Student: The target is a bacterial glutaredoxin: MDVNERIKAVLAEHPIVLFMKGTPEFPMCGFSSRAAQALNESHAQFHAVNVLADPEIRAALPHYANWPTFPQLFIQGELIGGCDIVEDLKASGELARMAADVAGASHA

The starting antibody Fv, numbered sequentially along each chain, is: VH: QVQLVQSGAEVKKPGASVKVSCKAFGYTFTSSAIHWVRQAPGQGLEWVGWIRLYRDKTNYAQKFQGRVTMTRDTSISTAYMELSRLRSDDTAVYYCARSDRPYIAPRYMDYWGQGTMVTVSS VL: DIQMTQSPSSVSASVGDRVTIACRASQSVLKNLNWYQQRPGKAPQLLIYAADKLQSGVPSRFSGSGSGTDFTLTINSLQPEDFATYYCQQGLHDPLTFGGGTKLEIK

Co-folded model of the target and the binder:
Amino acid sequence: MDVNERIKAVLAEHPIVLFMKGTPEFPMCGFSSRAAQALNESHAQFHAVNVLADPEIRAALPHYANWPTFPQLFIQGELIGGCDIVEDLKASGELARMAADVAGASHA
Amino acid sequence: QVQLVQSGAEVKKPGASVKVSCKAFGYTFTSSAIHWVRQAPGQGLEWVGWIRLYRDKTNYAQKFQGRVTMTRDTSISTAYMELSRLRSDDTAVYYCARSDRPYIAPRYMDYWGQGTMVTVSS
Amino acid sequence: DIQMTQSPSSVSASVGDRVTIACRASQSVLKNLNWYQQRPGKAPQLLIYAADKLQSGVPSRFSGSGSGTDFTLTINSLQPEDFATYYCQQGLHDPLTFGGGTKLEIK
Repeated sequence: MDVNERIKAVLAEHPIVLFMKGTPEFPMCGFSSRAAQALNESHAQFHAVNVLADPEIRAALPHYANWPTFPQLFIQGELIGGCDIVEDLKASGELARMAADVAGASHA
Repeated sequence: QVQLVQSGAEVKKPGASVKVSCKAFGYTFTSSAIHWVRQAPGQGLEWVGWIRLYRDKTNYAQKFQGRVTMTRDTSISTAYMELSRLRSDDTAVYYCARSDRPYIAPRYMDYWGQGTMVTVSS
Repeated sequence: DIQMTQSPSSVSASVGDRVTIACRASQSVLKNLNWYQQRPGKAPQLLIYAADKLQSGVPSRFSGSGSGTDFTLTINSLQPEDFATYYCQQGLHDPLTFGGGTKLEIK
């Protein structure tokens, strides 16, 4: 399967996706750790993709998303931002509201 | 309809300050950012900075650091830009503009206010 | 800072003509390049975002292309309302920066 199709499939299957270095339980980069923690503290249900375990996604995602760095948070298939933006959204309470809105939409 | 409405024209003396307002209509104010862009008479567009509206986080172009302050009042969906120690070369039309989703790349300004002329003269 | 260079600075053309405007970034911005139209005395309006995507309500005679450092705005079959100044803008790195503008005048 083409790597862009694989990325689209992950985004279609999960309302909230974090592409990160490592896993939420064992992050391998400080920026990825902070983004995962912000999601956890906002009580967001999310799917993590460890790009260190998937070199094709790691190489392709910057062009797919038109954003050059990791982590990358997607909500309903749209790029929301990287670490600094995710932390800003958490601090304002907006990340929790966005996550709740996705859950309230009944996964349609 | 998304609309940004700015305060009226201002005439100021050198050394004064000006505060321009930008009231947003037709969308969820706190889910966006506001950029401020200025245009001197007969000149091109110059980015002044942005404000993310949920937490009052800002970033300013280096040439305005220390003279510009961007704020917002979420209760009335209004953003503000204050420029202090005005000089004659600050004479320009000042625009506010919305980033549709400030957290989603690419960053673009999809709706613009009508502009506020600020004239600085002795 | 990423410098944006537009060319030409002005162009004269007739209704019905095809016009191409170039924009170059001093370093790659991927497809984070936007185009704005500014009619005299009016605020700028977004035409193209992400290098090649038309903003809602923009006529299909406008198109954008490019990636990395080199970008092009093309206007097919110019209409009287298209005589304006056009700006490119990169949206990847702060400070956000604009090209110097291209004034499109009636011949």

Tutor: All the structures and binding effects we discuss, however plausible, are computed rather than measured.

Student: The first variant has heavy Y54F, R55Y and Y103L with light L92D. Originally, heavy Y54 touches target S92, heavy R55 forms a salt bridge with target D88, heavy Y103 meets target I80 and I85, and light L92 meets target W67 and P68. Is association less stable?

Tutor: Yes, it is predicted to be less stable, so the start remains our template. No reliable pose emerges. Losing the salt bridge or putting a charge against nonpolar rings could be responsible.

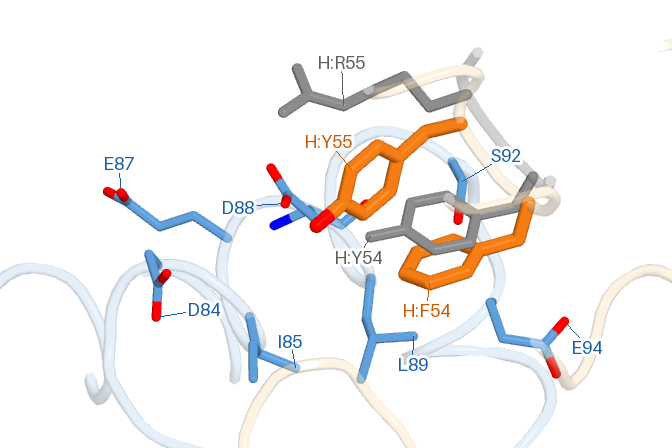
Heavy Y54F and R55Y overlaid on the template's pose near target D88 and S92, with old side chains gray, new ones orange and target residues blue. Dashes in these pictures mark polar contacts in a single prediction; the text counts only contacts that most of the models share.

Student: Heavy R55H changes that same partner of target D88, while light L30F and K31L change residues touching target N66. Would ordering this give me a better binder?

Tutor: No, a worse one is predicted. Its placement is uncertain, but histidine, being mostly neutral, probably cannot keep the salt bridge.

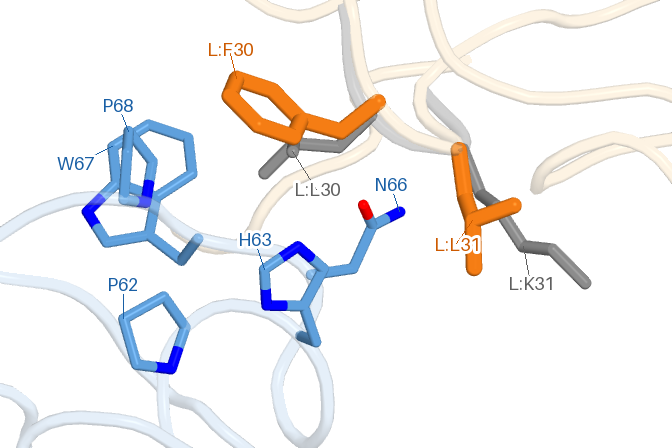
Light L30F and K31L overlaid on the template's pose near target N66, W67 and P68.

Student: Heavy K57L and R101K replace residues with no steady target contact. Is that an improvement?

Tutor: No, a predicted regression, without a dependable pose. The template's contacts don't explain it.

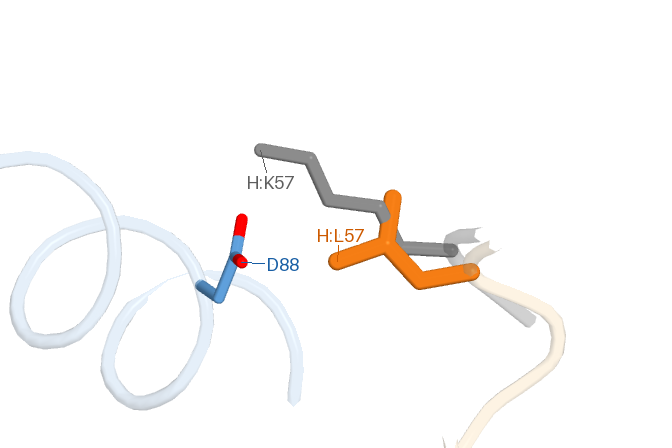
Heavy K57L near target D88.

Student: Heavy Y54 rests on target S92, and heavy I104 on target L79 and I80. Do Y54I and I104S make a weaker binder?

Tutor: No, a stronger one is predicted, and it becomes the template. Heavy I54 reaches target E94 as well as S92, while heavy S104 only grazes its partners. The branched I54 may fit better, though neither mutation is tested alone.

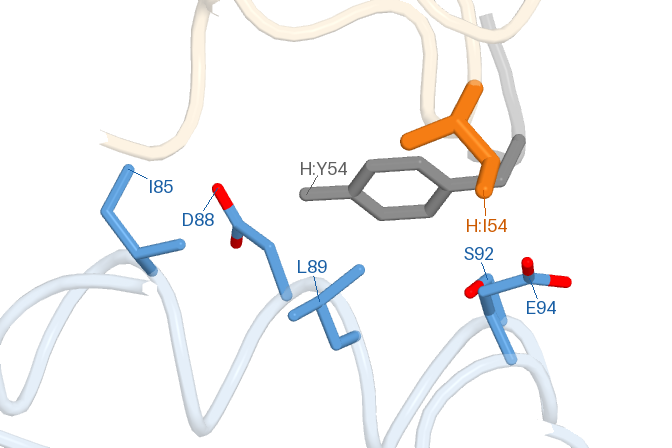
Heavy Y54I near target S92 and E94.

Student: Next come heavy P102M and Y103R with light L30P. Heavy P102 grazes target I85, heavy Y103 lies against target I85 and L89, and light L30 covers target N66, W67 and P68. Does association become less stable?

Tutor: Yes, far less stable in the prediction, with no trustworthy pose. Arginine may suit that nonpolar helix surface poorly, and removing or adding proline could reshape the loops.

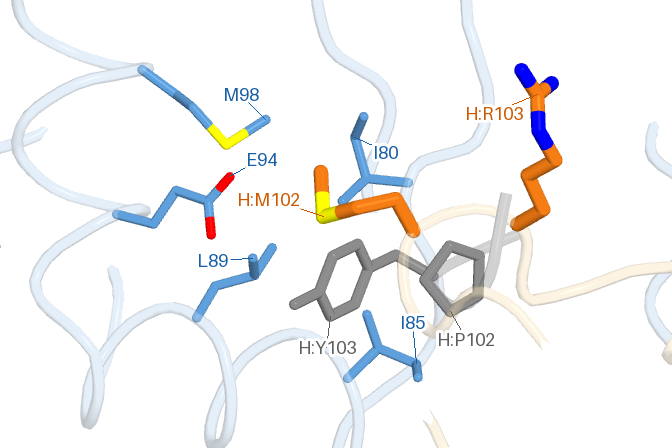
Heavy Y103R and P102M near target I80, I85 and L89.

Student: Heavy R52 forms salt bridges with target D84 and D88, light N32 hydrogen-bonds to target N66, and light L30 sits on that same loop. Would ordering heavy R52Y with light L30I and N32Q get me something better?

Tutor: No, the expected binding is far worse, and the pose is unresolved. Tyrosine lacks the charge for those aspartates, and glutamine's extra length may misplace its hydrogen bonds.

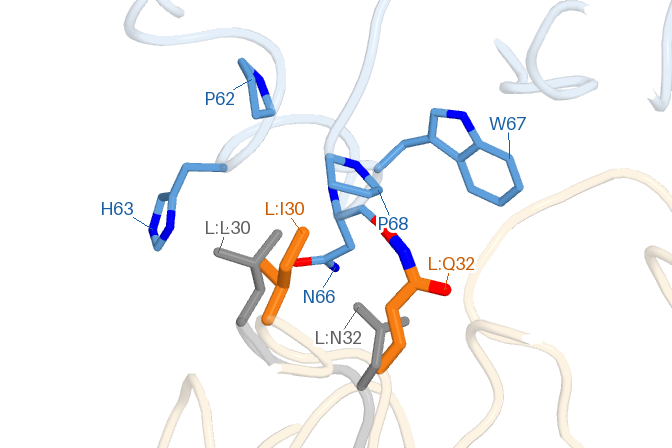
Light L30I and N32Q near target N66, W67 and P68.

Student: Do heavy S32Y and R55S with light L92I improve binding? Heavy S32 has no steady contact, heavy R55 pairs with target D88 and touches A91, and light L92 meets target W67 and P68.

Tutor: Yes, a predicted improvement, and this is the new template. Heavy S55 hydrogen-bonds to target D88, light I92 keeps only P68, and heavy Y32 finds no steady partner. Heavy R52 now also presses against target D88, and heavy R107 against target W67. Small, polar serine may let its neighbors settle, but the credit can't be divided.

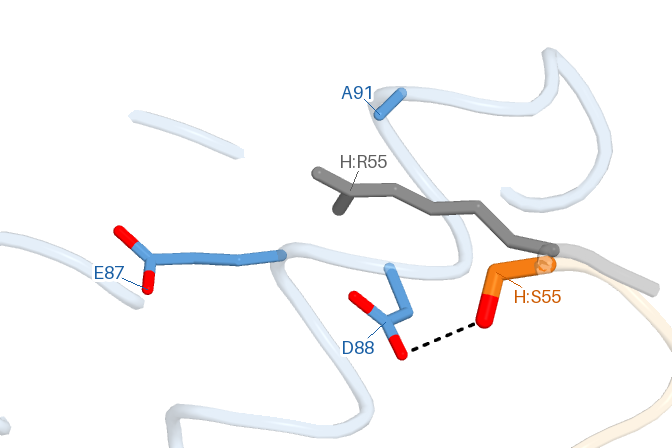
Heavy R55S near target E87, D88 and A91.

Student: Heavy R107F and light I92M replace those residues on target W67 and P68. Is the binder weaker?

Tutor: Yes, it is modelled as weaker. Light M92 still meets target P68, but heavy F107 loses W67, while heavy S104 gains a backbone hydrogen bond to target I80. The lost packing or methionine's flexibility might outweigh that gain.

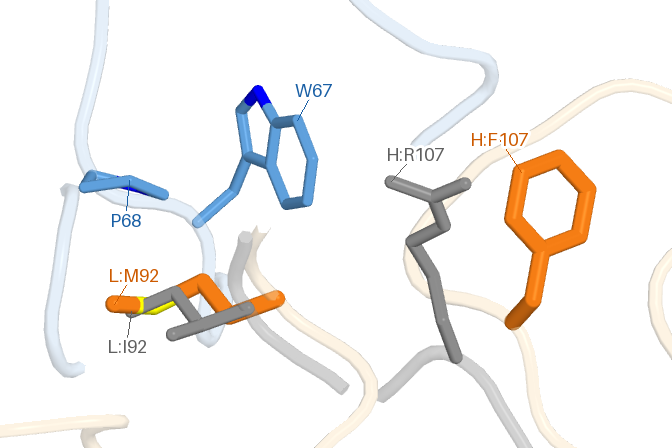
Light I92M and heavy R107F near target W67 and P68.

Student: Heavy A105 and R107 touch target W67, and light V29 and A50 skim target N66. Do heavy A105Q and R107N with light V29Q and A50H destabilize the association?

Tutor: No, computed stability is about the same, so the template stays. Heavy Q105 keeps target W67, heavy N107 loses it, and both light replacements still skim N66. Light L30 gains target P62 and light I92 gains W67, while heavy I54 loses target S92. These shifts may cancel.

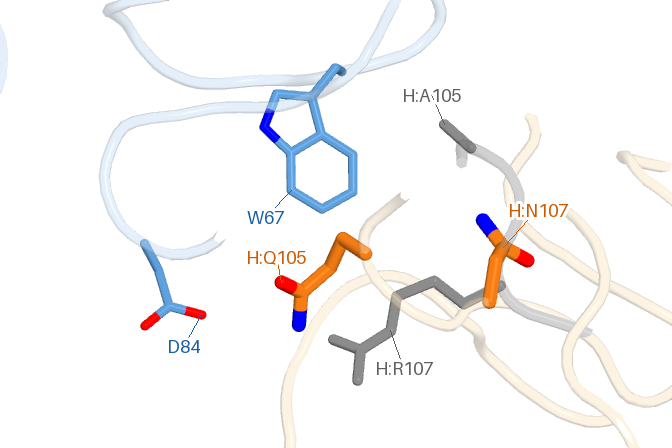
Heavy A105Q and R107N near target W67 and D84, with the template overlaid on the variant's pose.

Student: Heavy Y32 has no steady partner, and heavy K57 now forms a salt bridge with target D84. Would ordering Y32H with K57R give me a better binder?

Tutor: No, an equivalent one is predicted. Heavy H32 remains unengaged. Heavy R57 touches both target aspartates but bridges to D88, which heavy S55 also leans on. Trading one salt bridge for another probably gains little.

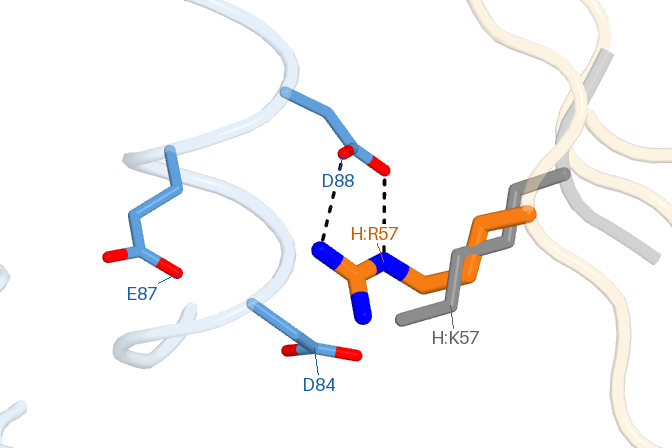
Heavy K57R near target D84, E87 and D88.

Student: Is heavy K57R an improvement alongside heavy D56G and light H93S? Heavy K57 pairs with target D84, heavy D56 has no lasting contact, and light H93 brushes target P68.

Tutor: No, predicted binding is neither better nor worse. The bridge again moves to target D88, and neither heavy G56 nor light S93 holds a contact, suggesting that those two positions contribute little.

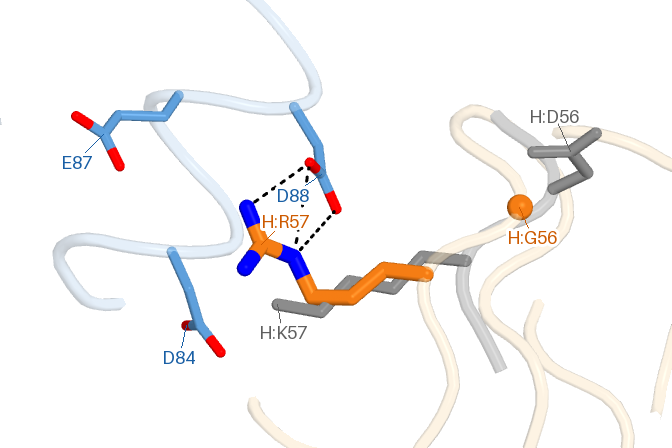
Heavy K57R and D56G near target D84, E87 and D88.

Student: Heavy R107 lies on target W67, and light N32 hydrogen-bonds to the backbone and side chain of target N66. Do heavy R107L and light N32Y weaken binding?

Tutor: Yes, it is predicted to be far weaker, with no credible pose. Heavy R107 was replaced in an equivalent variant earlier, so suspicion falls on light N32Y: a bulky ring cannot reproduce the small amide's hydrogen bonding.

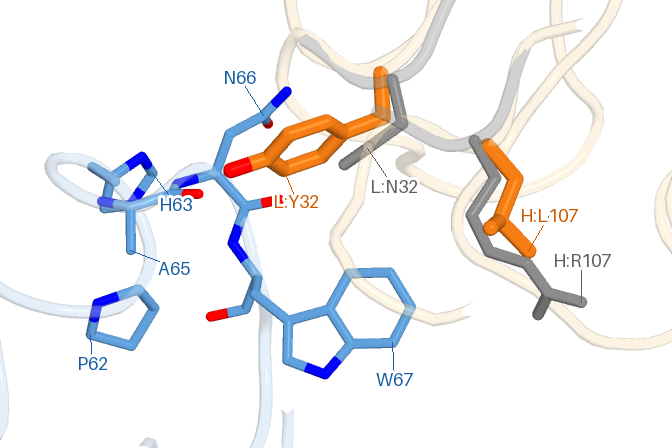
Light N32Y and heavy R107L overlaid on the template's pose near target N66 and W67.

Student: Consider heavy I54L and S104V with light H93S. Heavy I54 touches target S92 and E94, heavy S104 grazes target L79 and I80, and light H93 brushes target P68. Is the complex less stable?

Tutor: Yes, less stable as modelled. Heavy V104 settles on target L79 and I80, but heavy L54 keeps only S92, and light S93 is unengaged. Heavy K57 trades its salt bridge for packing on target D88, and heavy R52 and R107 lose their packing. Those losses may outweigh the added nonpolar contact.

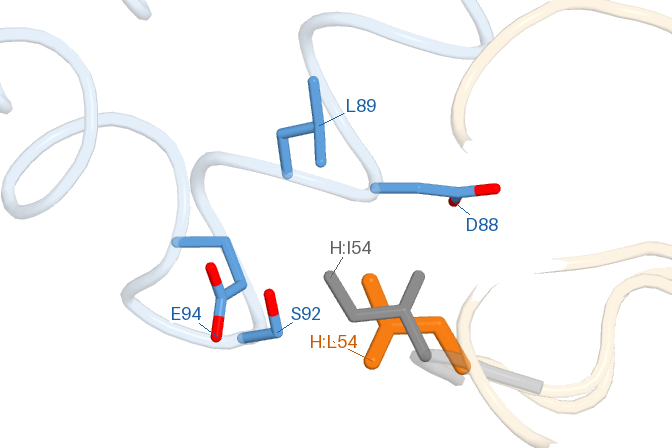
Heavy I54L near target S92 and E94.

Student: Would ordering just heavy K57R and light H93S, changing the contacts with target D84 and P68, give me a better binder?

Tutor: No, expect an equivalent one. Heavy R57 bridges to target D88, heavy S55 leans on it too, and light S93 leaves P68. It looks like another even trade.

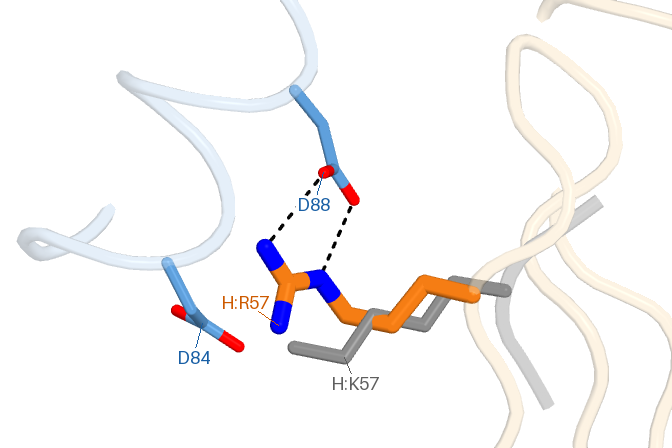
Heavy K57R near target D84 and D88.

Student: Do heavy K57R, A105P, P106Y and Y108I improve binding? Heavy K57 pairs with target D84 and heavy A105 touches target W67, while the other two lack steady contacts.

Tutor: Yes, a large predicted improvement, making this the template. Heavy P105 spans target W67, L79, I80 and G81. Heavy Y106 lies against target N66 and W67 and hydrogen-bonds to the backbone of A65. Heavy R57 bridges to target D88, heavy I108 has no steady partner, and heavy R107 leaves W67. Since earlier K57R variants changed little, the broader coverage by P105 and Y106 is the likeliest reason, though neither is isolated.

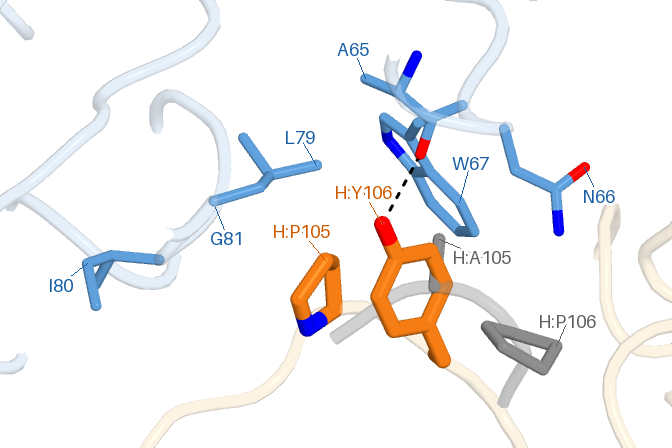
Heavy A105P and P106Y near target A65, N66, W67 and L79 to G81, with the previous template overlaid on the new pose.

Student: Which design is best overall?

Tutor: That one, with a confident pose and far better predicted binding than the start. It carries heavy S32Y, Y54I, R55S, K57R, I104S, A105P, P106Y and Y108I, plus light L92I: VH: QVQLVQSGAEVKKPGASVKVSCKAFGYTFTSYAIHWVRQAPGQGLEWVGWIRLISDRTNYAQKFQGRVTMTRDTSISTAYMELSRLRSDDTAVYYCARSDRPYSPYRIMDYWGQGTMVTVSS VL: DIQMTQSPSSVSASVGDRVTIACRASQSVLKNLNWYQQRPGKAPQLLIYAADKLQSGVPSRFSGSGSGTDFTLTINSLQPEDFATYYCQQGIHDPLTFGGGTKLEIK

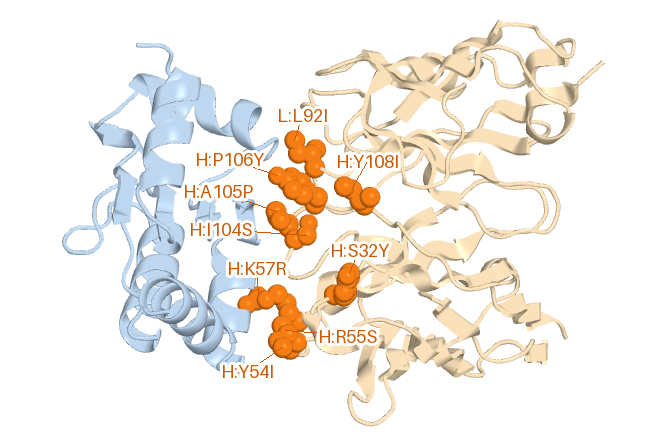
The final complex, with the target pale blue, the binder pale orange and side chains that differ from the start as orange spheres.

Student: So what does this target want from a binder?

Tutor: The predictions favor positive charges at heavy 52 and 57 facing target D84 and D88, with a small hydrogen-bonding residue at heavy 55. Nearby, they favor isoleucine at heavy 54 against target S92, and tyrosine at heavy 103 against target L89, E94 and M98. Heavy R101 adds a salt bridge to target E78 and a hydrogen bond to the L79 backbone.

Around target N66, W67 and P68, they favor proline and tyrosine at heavy 105 and 106, branched nonpolar residues at light 30 and 92, and asparagine at light 32, supported by the backbone hydrogen bond from light K31. They argue against enlarging light N32, removing the charge at heavy 52 or adding one at heavy 103, although each warning comes from combined mutations.